# Mutating a minibinder against mycothiol S-conjugate amidase

The target is mycothiol S-conjugate amidase from Chloroflexota.

Target sequence: METNENWLTTKNILVVLAHPDDPEFFLGGSIARWIKAGHHVRYVLLTRGDKGSNDPRLTAEQIAKIRIDEQRAAAEFLGVISVDFLGYEDGYLIPDLEMRKAVVRFIRKYRPQILVSCDPENLFPSQQYVNHPDHRAAGQVVVDAVFPAAGNQFFFPELLEEGYEPHEVEELWLSLTGKPDVRLDVTAHWNDKLQALKLHASQIGDPRAFEKRMLERAHSHQGKDFYVEEGFRRIIFRRISG

Starting binder sequence: SEEFIRDMAEKLLEKLREKGASDEVLDVVEDRIDNRPLKEDGDILDLFVELYKMDLTPEEEEAVDEIYDEVLEDMR

The two are predicted to dock like this:
Amino acid sequence: METNENWLTTKNILVVLAHPDDPEFFLGGSIARWIKAGHHVRYVLLTRGDKGSNDPRLTAEQIAKIRIDEQRAAAEFLGVISVDFLGYEDGYLIPDLEMRKAVVRFIRKYRPQILVSCDPENLFPSQQYVNHPDHRAAGQVVVDAVFPAAGNQFFFPELLEEGYEPHEVEELWLSLTGKPDVRLDVTAHWNDKLQALKLHASQIGDPRAFEKRMLERAHSHQGKDFYVEEGFRRIIFRRISG
Amino acid sequence: SEEFIRDMAEKLLEKLREKGASDEVLDVVEDRIDNRPLKEDGDILDLFVELYKMDLTPEEEEAVDEIYDEVLEDMR
Repeated sequence: METNENWLTTKNILVVLAHPDDPEFFLGGSIARWIKAGHHVRYVLLTRGDKGSNDPRLTAEQIAKIRIDEQRAAAEFLGVISVDFLGYEDGYLIPDLEMRKAVVRFIRKYRPQILVSCDPENLFPSQQYVNHPDHRAAGQVVVDAVFPAAGNQFFFPELLEEGYEPHEVEELWLSLTGKPDVRLDVTAHWNDKLQALKLHASQIGDPRAFEKRMLERAHSHQGKDFYVEEGFRRIIFRRISG
Repeated sequence: SEEFIRDMAEKLLEKLREKGASDEVLDVVEDRIDNRPLKEDGDILDLFVELYKMDLTPEEEEAVDEIYDEVLEDMR
């Protein structure tokens, strides 16, 4: 079990996930940790979260606008450089070739050394719920995009004509996994994660009640009374001179 | 800092006494101050975890919330 990144240089990090709030919920502490260490973080979100409200008076477009604004505020608070929304329909992600090409385009555009998504193999994150199909689809399309397509000019040749040259990612990190091999201590960044999550006002309900629930997730670990961690399955691709 | 963290725990104890908090609630705060580590942000956050798991009166909860908010503001 690894407990740190073992990164020797500043990294460009691209987080590709399904919905607004997913980055902050799944890995908000790790994002805060990476940014404080001087790494550069960008988001690409596949949807605008257009089904994420119980208010029958809101249209899908109105919900999307609210959630886009909330996501941009949370990203800005953490110091995330940019957020791109691909506009796929919430709830109906299919990891097909068209979506894979869109993800490859952003991998080539932003040239990340570290690519982050969620584990598509994790159907049952707990005994209490089934992993959202869009989480699994997002994870699957990112895995499909990173290899072989992102680094091979013969996949999606039209992207090369658009100026998006092949790019080889150094590491793939998968959050929301049943097979963690990295666990990051994010205790020092718990408050940043909490504050970023609270900017998703439409999603968290009463802020005070939310804070108390998040506080109660901490546990004792190795002589610390208050400990918070985030777990990842990590793939380190063969080092080729860079 | 450790100094700030101890000051906030002492301030919390004082406010709880002013609000007439139960002996059970006061004992939790006193034990943290006197007998347990109180050096890092995590130490005082754990005190809040312990307190919020108790059945606090509205007056007790108000006092705890006030100091909790002050601690979070300092952590930013």

All structures and binding changes described here were predicted by computation, and none was confirmed by measurement.

## 1. Y52S/K53R

Given Y52S/K53R, the binder was predicted to bind worse. Its Tyr52 had rested against target Lys212 and Leu215, while Lys53 had no stable partner. The mutant could not be placed reliably, perhaps because serine is too small to replace the ring. The starting binder remained the template.

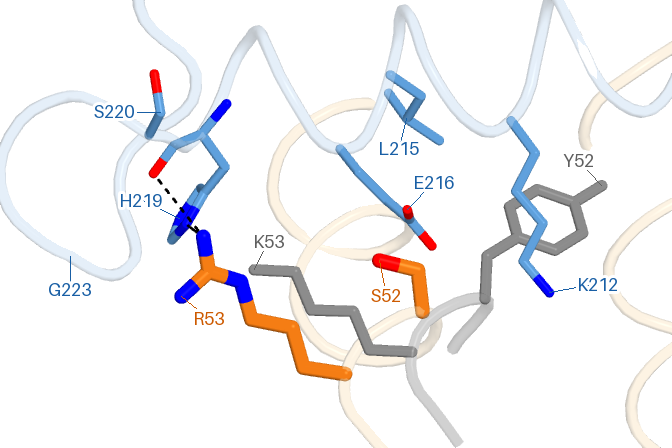
Y52S/K53R near target Lys212 and Leu215, with old side chains gray, new ones orange and target residues blue. Each close-up shows one of several predicted models, with close polar atoms joined by dashes; the description keeps to bonds found in a majority of the models.

## 2. R32F/R36W

Following R32F/R36W, predicted binding was weaker. In the template, Arg36 formed a salt bridge with target Asp225, which Arg32 grazed. No dependable complex emerged, plausibly because neutral aromatic rings cannot offset that negative charge.

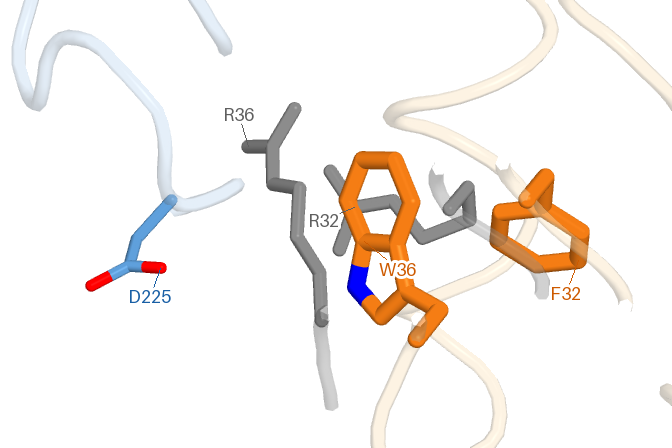
R32F/R36W with target Asp225.

## 3. L45A/D65K

In the event of L45A/D65K, affinity was expected to fall sharply. Binder Leu45 had packed against target Trp190 and Phe226, and Asp65 had paired with target Arg208 and Lys212. The new binding mode was uncertain, but lost hydrophobic bulk and charge repulsion could both have contributed.

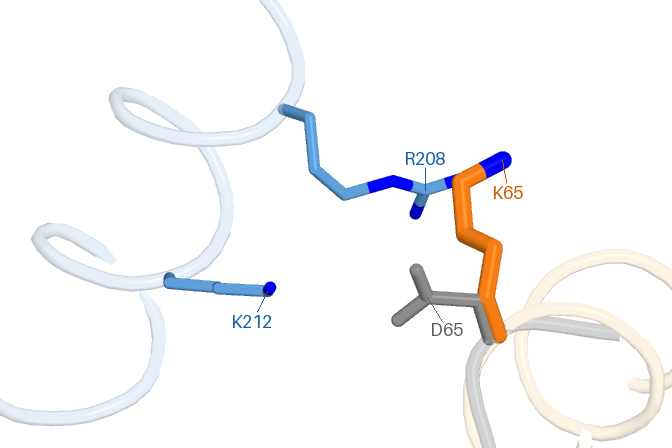
D65K overlaid on the template's pose, with target Arg208 and Lys212.

## 4. L45F/R76V

For L45F/R76V, computed binding deteriorated relative to the template. Phenylalanine may have fitted poorly in the space Leu45 occupied beside target Trp190 and Phe226, and valine shortened a side chain that had reached target Gln195. Without a trustworthy structure, neither explanation could be checked.

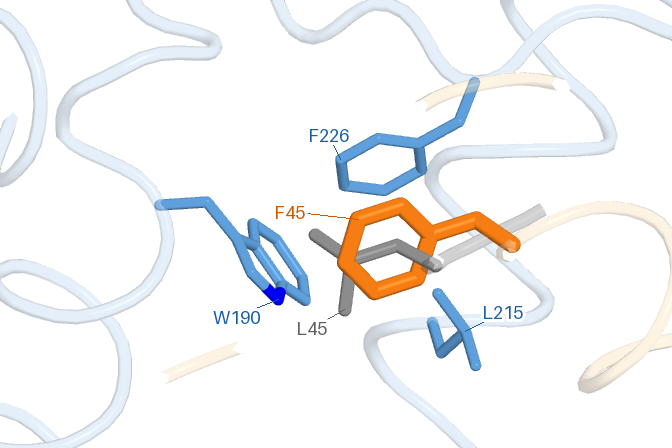
L45F with target Trp190, Leu215 and Phe226.

## 5. D46H/V49S

The binder bearing D46H/V49S was predicted to engage the target far more tightly than the template. Both positions lie in the binder's third helix. Asp46 had sat close to the like charge of target Asp225, whereas His46 packed against both Asp225 and Phe226. Val49 had leaned on target Leu215 and Phe226, while the smaller Ser49 only brushed Leu215 and Glu216. Binder Leu45 also gained contact with Leu215.

Relief of repulsion and a rearranged hydrophobic patch might both have helped. This design became the template.

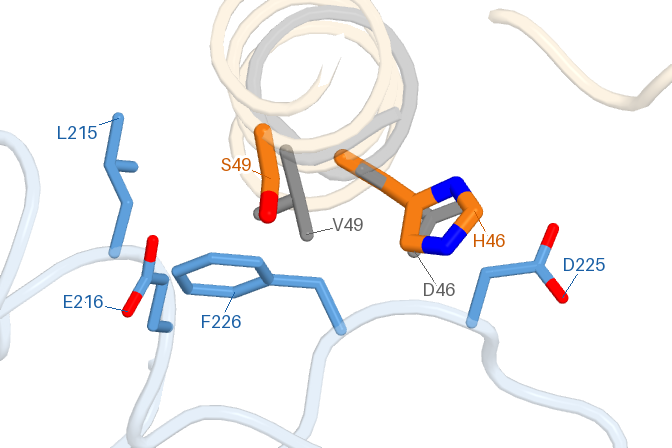
D46H/V49S with target Leu215, Glu216, Asp225 and Phe226.

## 6. D69E

With D69E applied, modelled binding was greatly reduced. Like Asp69 before it, Glu69 in the binder's fourth helix formed a salt bridge with target Arg208 while lying near the negative Glu211. The contacts did not explain the loss, a reminder that even a conservative mutation can matter.

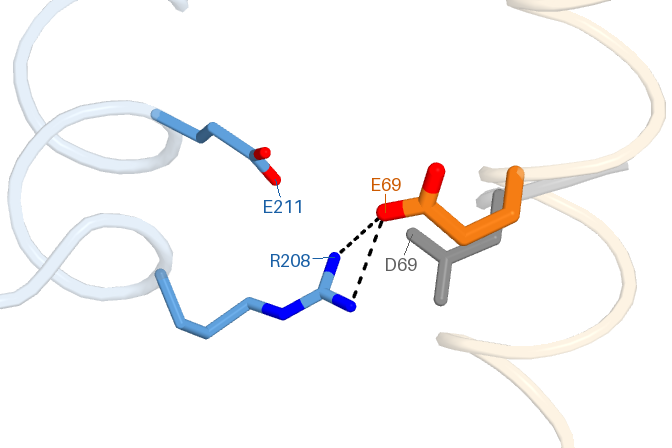
D69E with target Arg208 and Glu211.

## 7. H46D/T57S

When given H46D/T57S, the binder was expected to bind much worse. Asp46 hydrogen-bonded to target His219 but gave up the packing of His46 against Asp225 and Phe226. Loop position 57 had no lasting target contact before or after. Returning an acid to the neighborhood of Asp225 was therefore the likelier cause, although it was not tested alone.

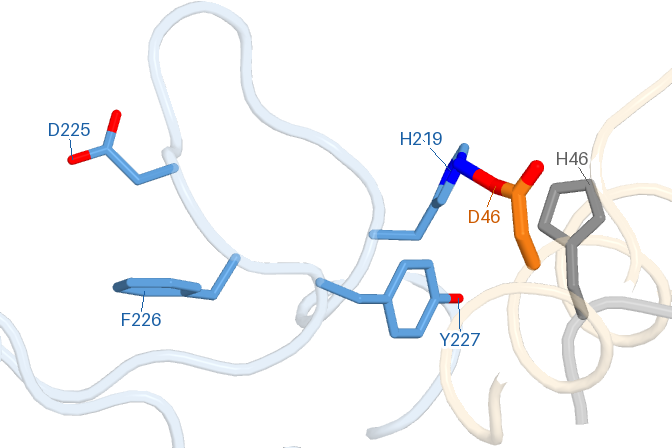
H46D with target His219, Asp225 and Phe226.

## 8. L45M

After L45M, the binder bound far more weakly in the prediction. Met45 kept the contacts with target Trp190 and Phe226 but lost Leu215, and neighboring binder His46 lost its packing on Phe226. Since both leucine and methionine are hydrophobic, this single mutation suggested that the pocket selects for shape, with branched leucine bridging all three target residues.

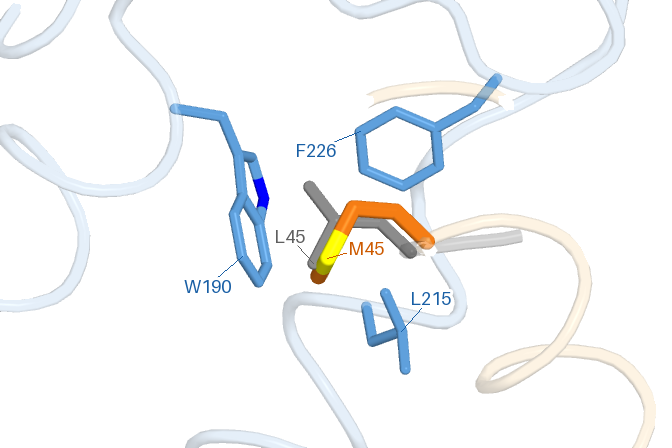
L45M with target Trp190, Leu215 and Phe226.

## 9. L45F/M75A

With L45F/M75A, predicted affinity decreased steeply. The mutations replaced the leucine in the target's hydrophobic pocket and trimmed Met75, which had lain against target Asn191. The complex could not be modelled with confidence, and either change could have been responsible.

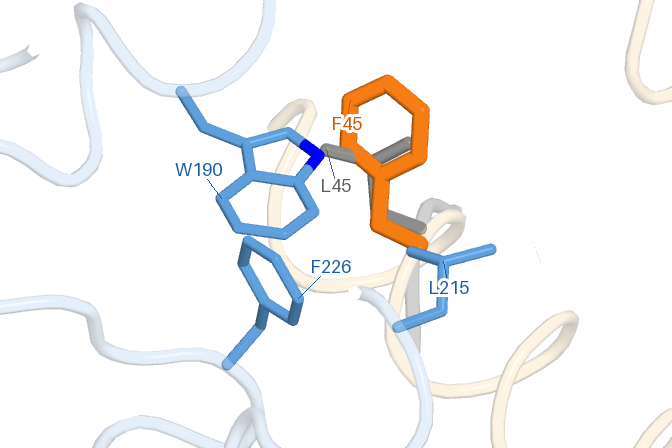
L45F with target Trp190, Leu215 and Phe226.

## 10. Y68K

For Y68K, computed binding improved over the template. Tyr68, in the binder's fourth helix, had packed against target Arg208, Glu211 and Leu215. Lys68 traded that packing for a salt bridge with Glu211, which apparently outweighed its closeness to the positive Arg208. This design became the template, carrying D46H/V49S/Y68K.

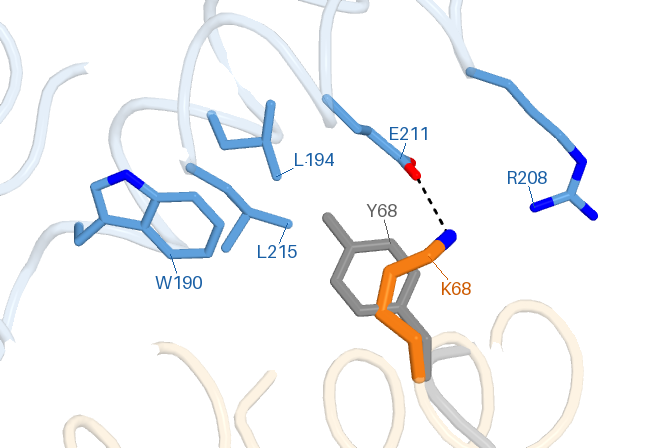
Y68K with target Arg208, Glu211 and Leu215.

## 11. E61W/D65W

The binder carrying E61W/D65W was predicted to hold the target far less tightly. In the template, Glu61 formed a salt bridge with target Lys212, and Asp65 lay against Arg208. No reliable arrangement was found for the mutant. Two bulky, neutral rings probably suited this positively charged patch less well than two acids.

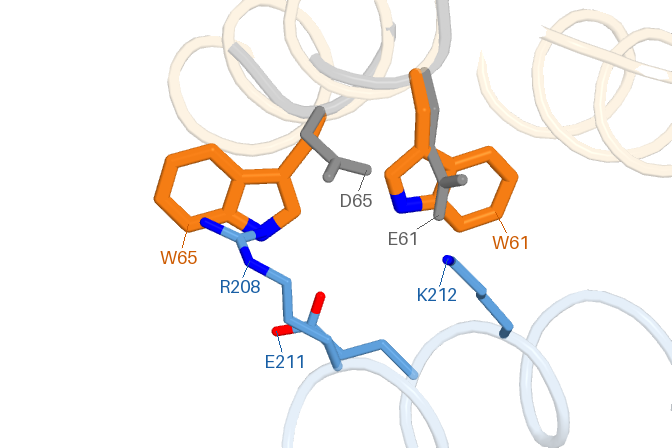
E61W/D65W overlaid on the template's pose, with target Arg208, Glu211 and Lys212.

## 12. R36D/H46N

Once R36D/H46N was applied, predicted binding was much reduced. Binder Arg36 had formed a salt bridge with target Asp225, but Asp36 found no steady partner. Asn46 still touched target Phe226 and hydrogen-bonded to His219, yet lost the packing and backbone hydrogen bond that His46 had made with Asp225.

Two further salt bridges disappeared, from binder Arg32 to Asp225 and from binder Glu40 to target Lys224. Together, the mutations seemed to loosen the grip on this target loop.

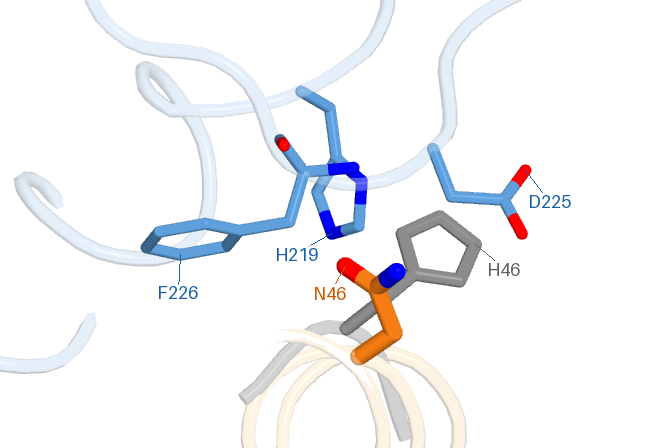
H46N with target His219, Asp225 and Phe226.

## 13. L45F/D65A

Given L45F/D65A, the binder was likely to bind far worse, according to the prediction. Leu45 had spanned target Trp190, Leu215 and Phe226, and Asp65 had met Arg208. As in the other designs containing Phe45, the binder's placement was unresolved. That recurrence hinted at a poor fit, though a second mutation was present every time.

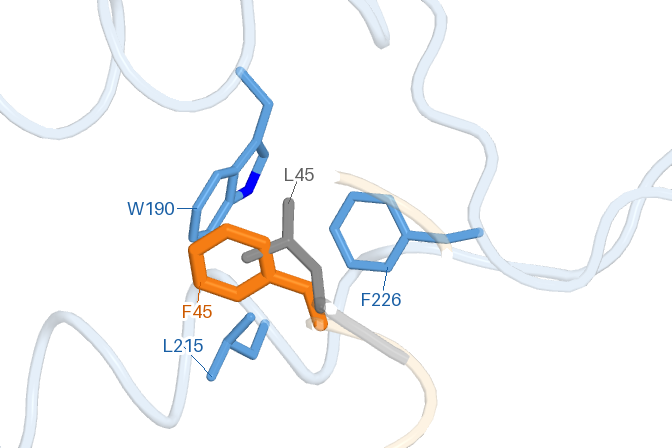
L45F overlaid on the template's pose, with target Trp190, Leu215 and Phe226.

## 14. E40L/M75F

Following E40L/M75F, modelled binding was far weaker. Leucine at binder loop position 40 lost the salt bridge that glutamate had made with target Lys224. Phe75 only skimmed target Asn191, where Met75 had packed, and binder Asp43 now lay near the like charge of target Asp225. The hydrophobic replacements appeared to offer little in return at these polar sites.

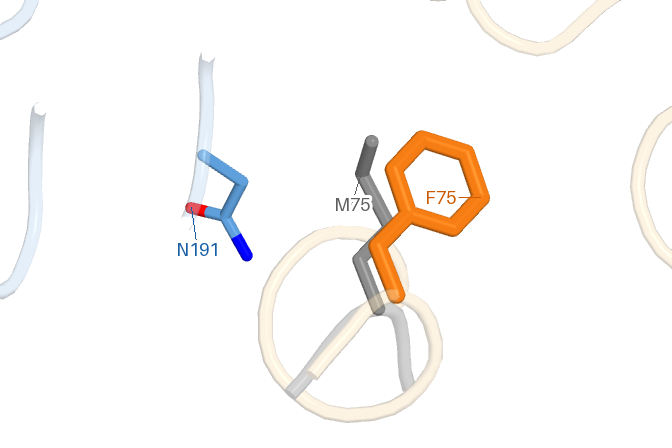
M75F with target Asn191.

## 15. E40L/D69N

In the case of E40L/D69N, affinity was expected to drop heavily. The mutations neutralized two binder acids that had formed salt bridges, Glu40 with target Lys224 and Asp69 with target Arg208. The resulting structure was too uncertain to read, but any relief of repulsion from target Glu211 presumably failed to compensate.

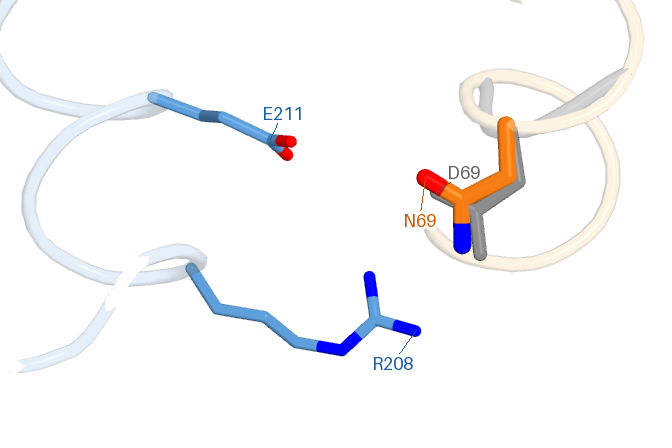
D69N overlaid on the template's pose, with target Arg208 and Glu211.

## 16. Y52Q

For Y52Q, predicted binding deteriorated severely, and no convincing complex was obtained. Binder Tyr52 had covered target Lys212 and Leu215. Glutamine, like the serine tried earlier, lacks a broad ring to lay against their hydrocarbon portions, which may explain the loss.

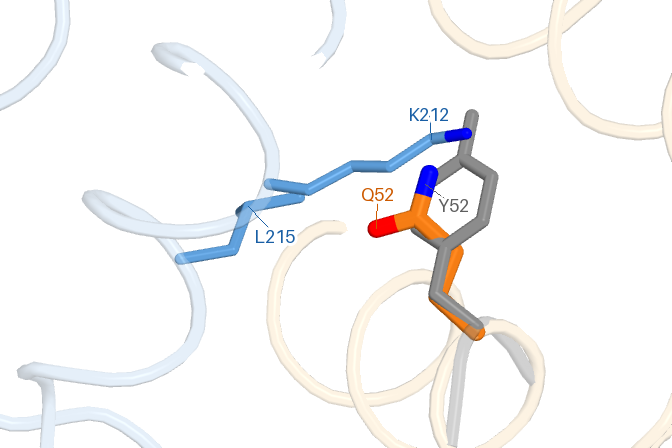
Y52Q overlaid on the template's pose, with target Lys212 and Leu215.

## 17. H46Y/K68W

The binder bearing H46Y/K68W was computed to engage the target more tightly than the template. Tyr46 preserved the packing against target Asp225 and Phe226, though not histidine's backbone hydrogen bond. Trp68 exchanged lysine's salt bridge with target Glu211 for a hydrogen bond to the same residue. It also packed against Trp190 and Leu215 and removed a positive charge from beside Arg208.

Elsewhere, binder Leu72 gained contacts with target Leu194 and Glu211, binder Arg76 reached target Phe77, and binder Tyr52 lost Leu215. Tryptophan's combination of a large ring and a hydrogen-bond donor plausibly suited this mixed surface, but its contribution could not be separated from that of Tyr46. Both mutations were kept.

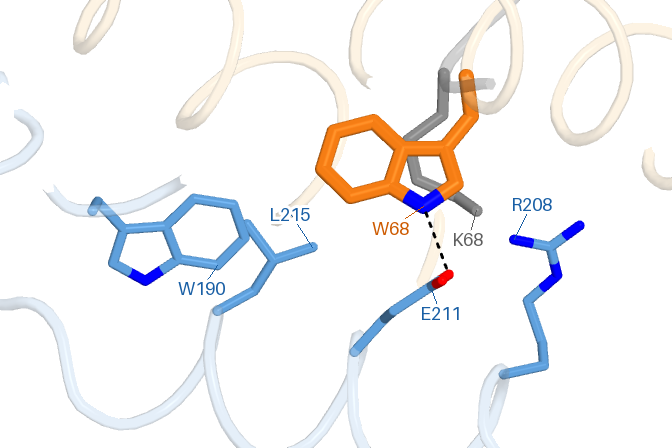
K68W with target Trp190, Arg208, Glu211 and Leu215.

## The final design

Design 17 was the best overall. It differed from the start by D46Y/V49S/Y68W, had a confidently modelled interface and was predicted to bind far better.

Final binder sequence: SEEFIRDMAEKLLEKLREKGASDEVLDVVEDRIDNRPLKEDGDILYLFSELYKMDLTPEEEEAVDEIWDEVLEDMR

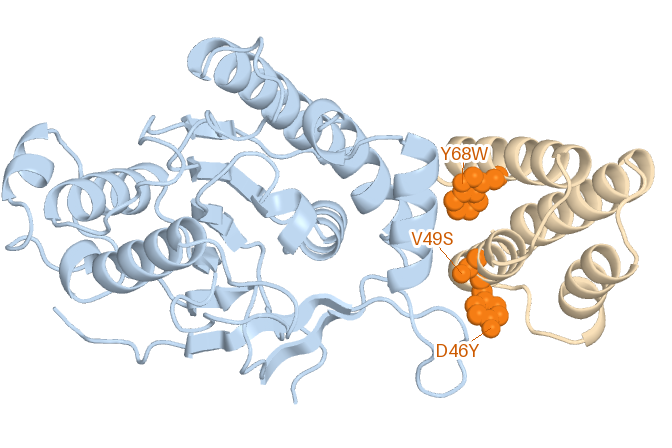
The final complex, with the target pale blue, the binder pale orange and side chains that differ from the start shown as orange spheres.

## What the target wants from a binder

The predictions favored close packing on target Trp190, Leu215 and Phe226, supplied chiefly by binder Leu45 and Trp68. At binder position 68, the preferred side chains, lysine and tryptophan, could both donate a hydrogen bond to target Glu211. Position 46 did best with a histidine or tyrosine ring against target Asp225 and Phe226, alongside a small serine at 49, though neither position was varied alone. Position 52 favored tyrosine against target Lys212.

Around this core, the models favored complementary charges: binder Glu61, Asp65 and Asp69 facing target Lys212 and Arg208, binder Glu40 facing Lys224, and binder arginines at 32 and 36, of which Arg32 paired with Asp225 in the final design. Binder Leu72 and Met75 extended the interface to target Asn191.

The clearest changes to avoid were L45M, Y52Q and D69E, each predicted to be very costly on its own. Paired mutations also argued against alanine or phenylalanine at 45, an acid at 46, and neutralizing or reversing the surrounding charges.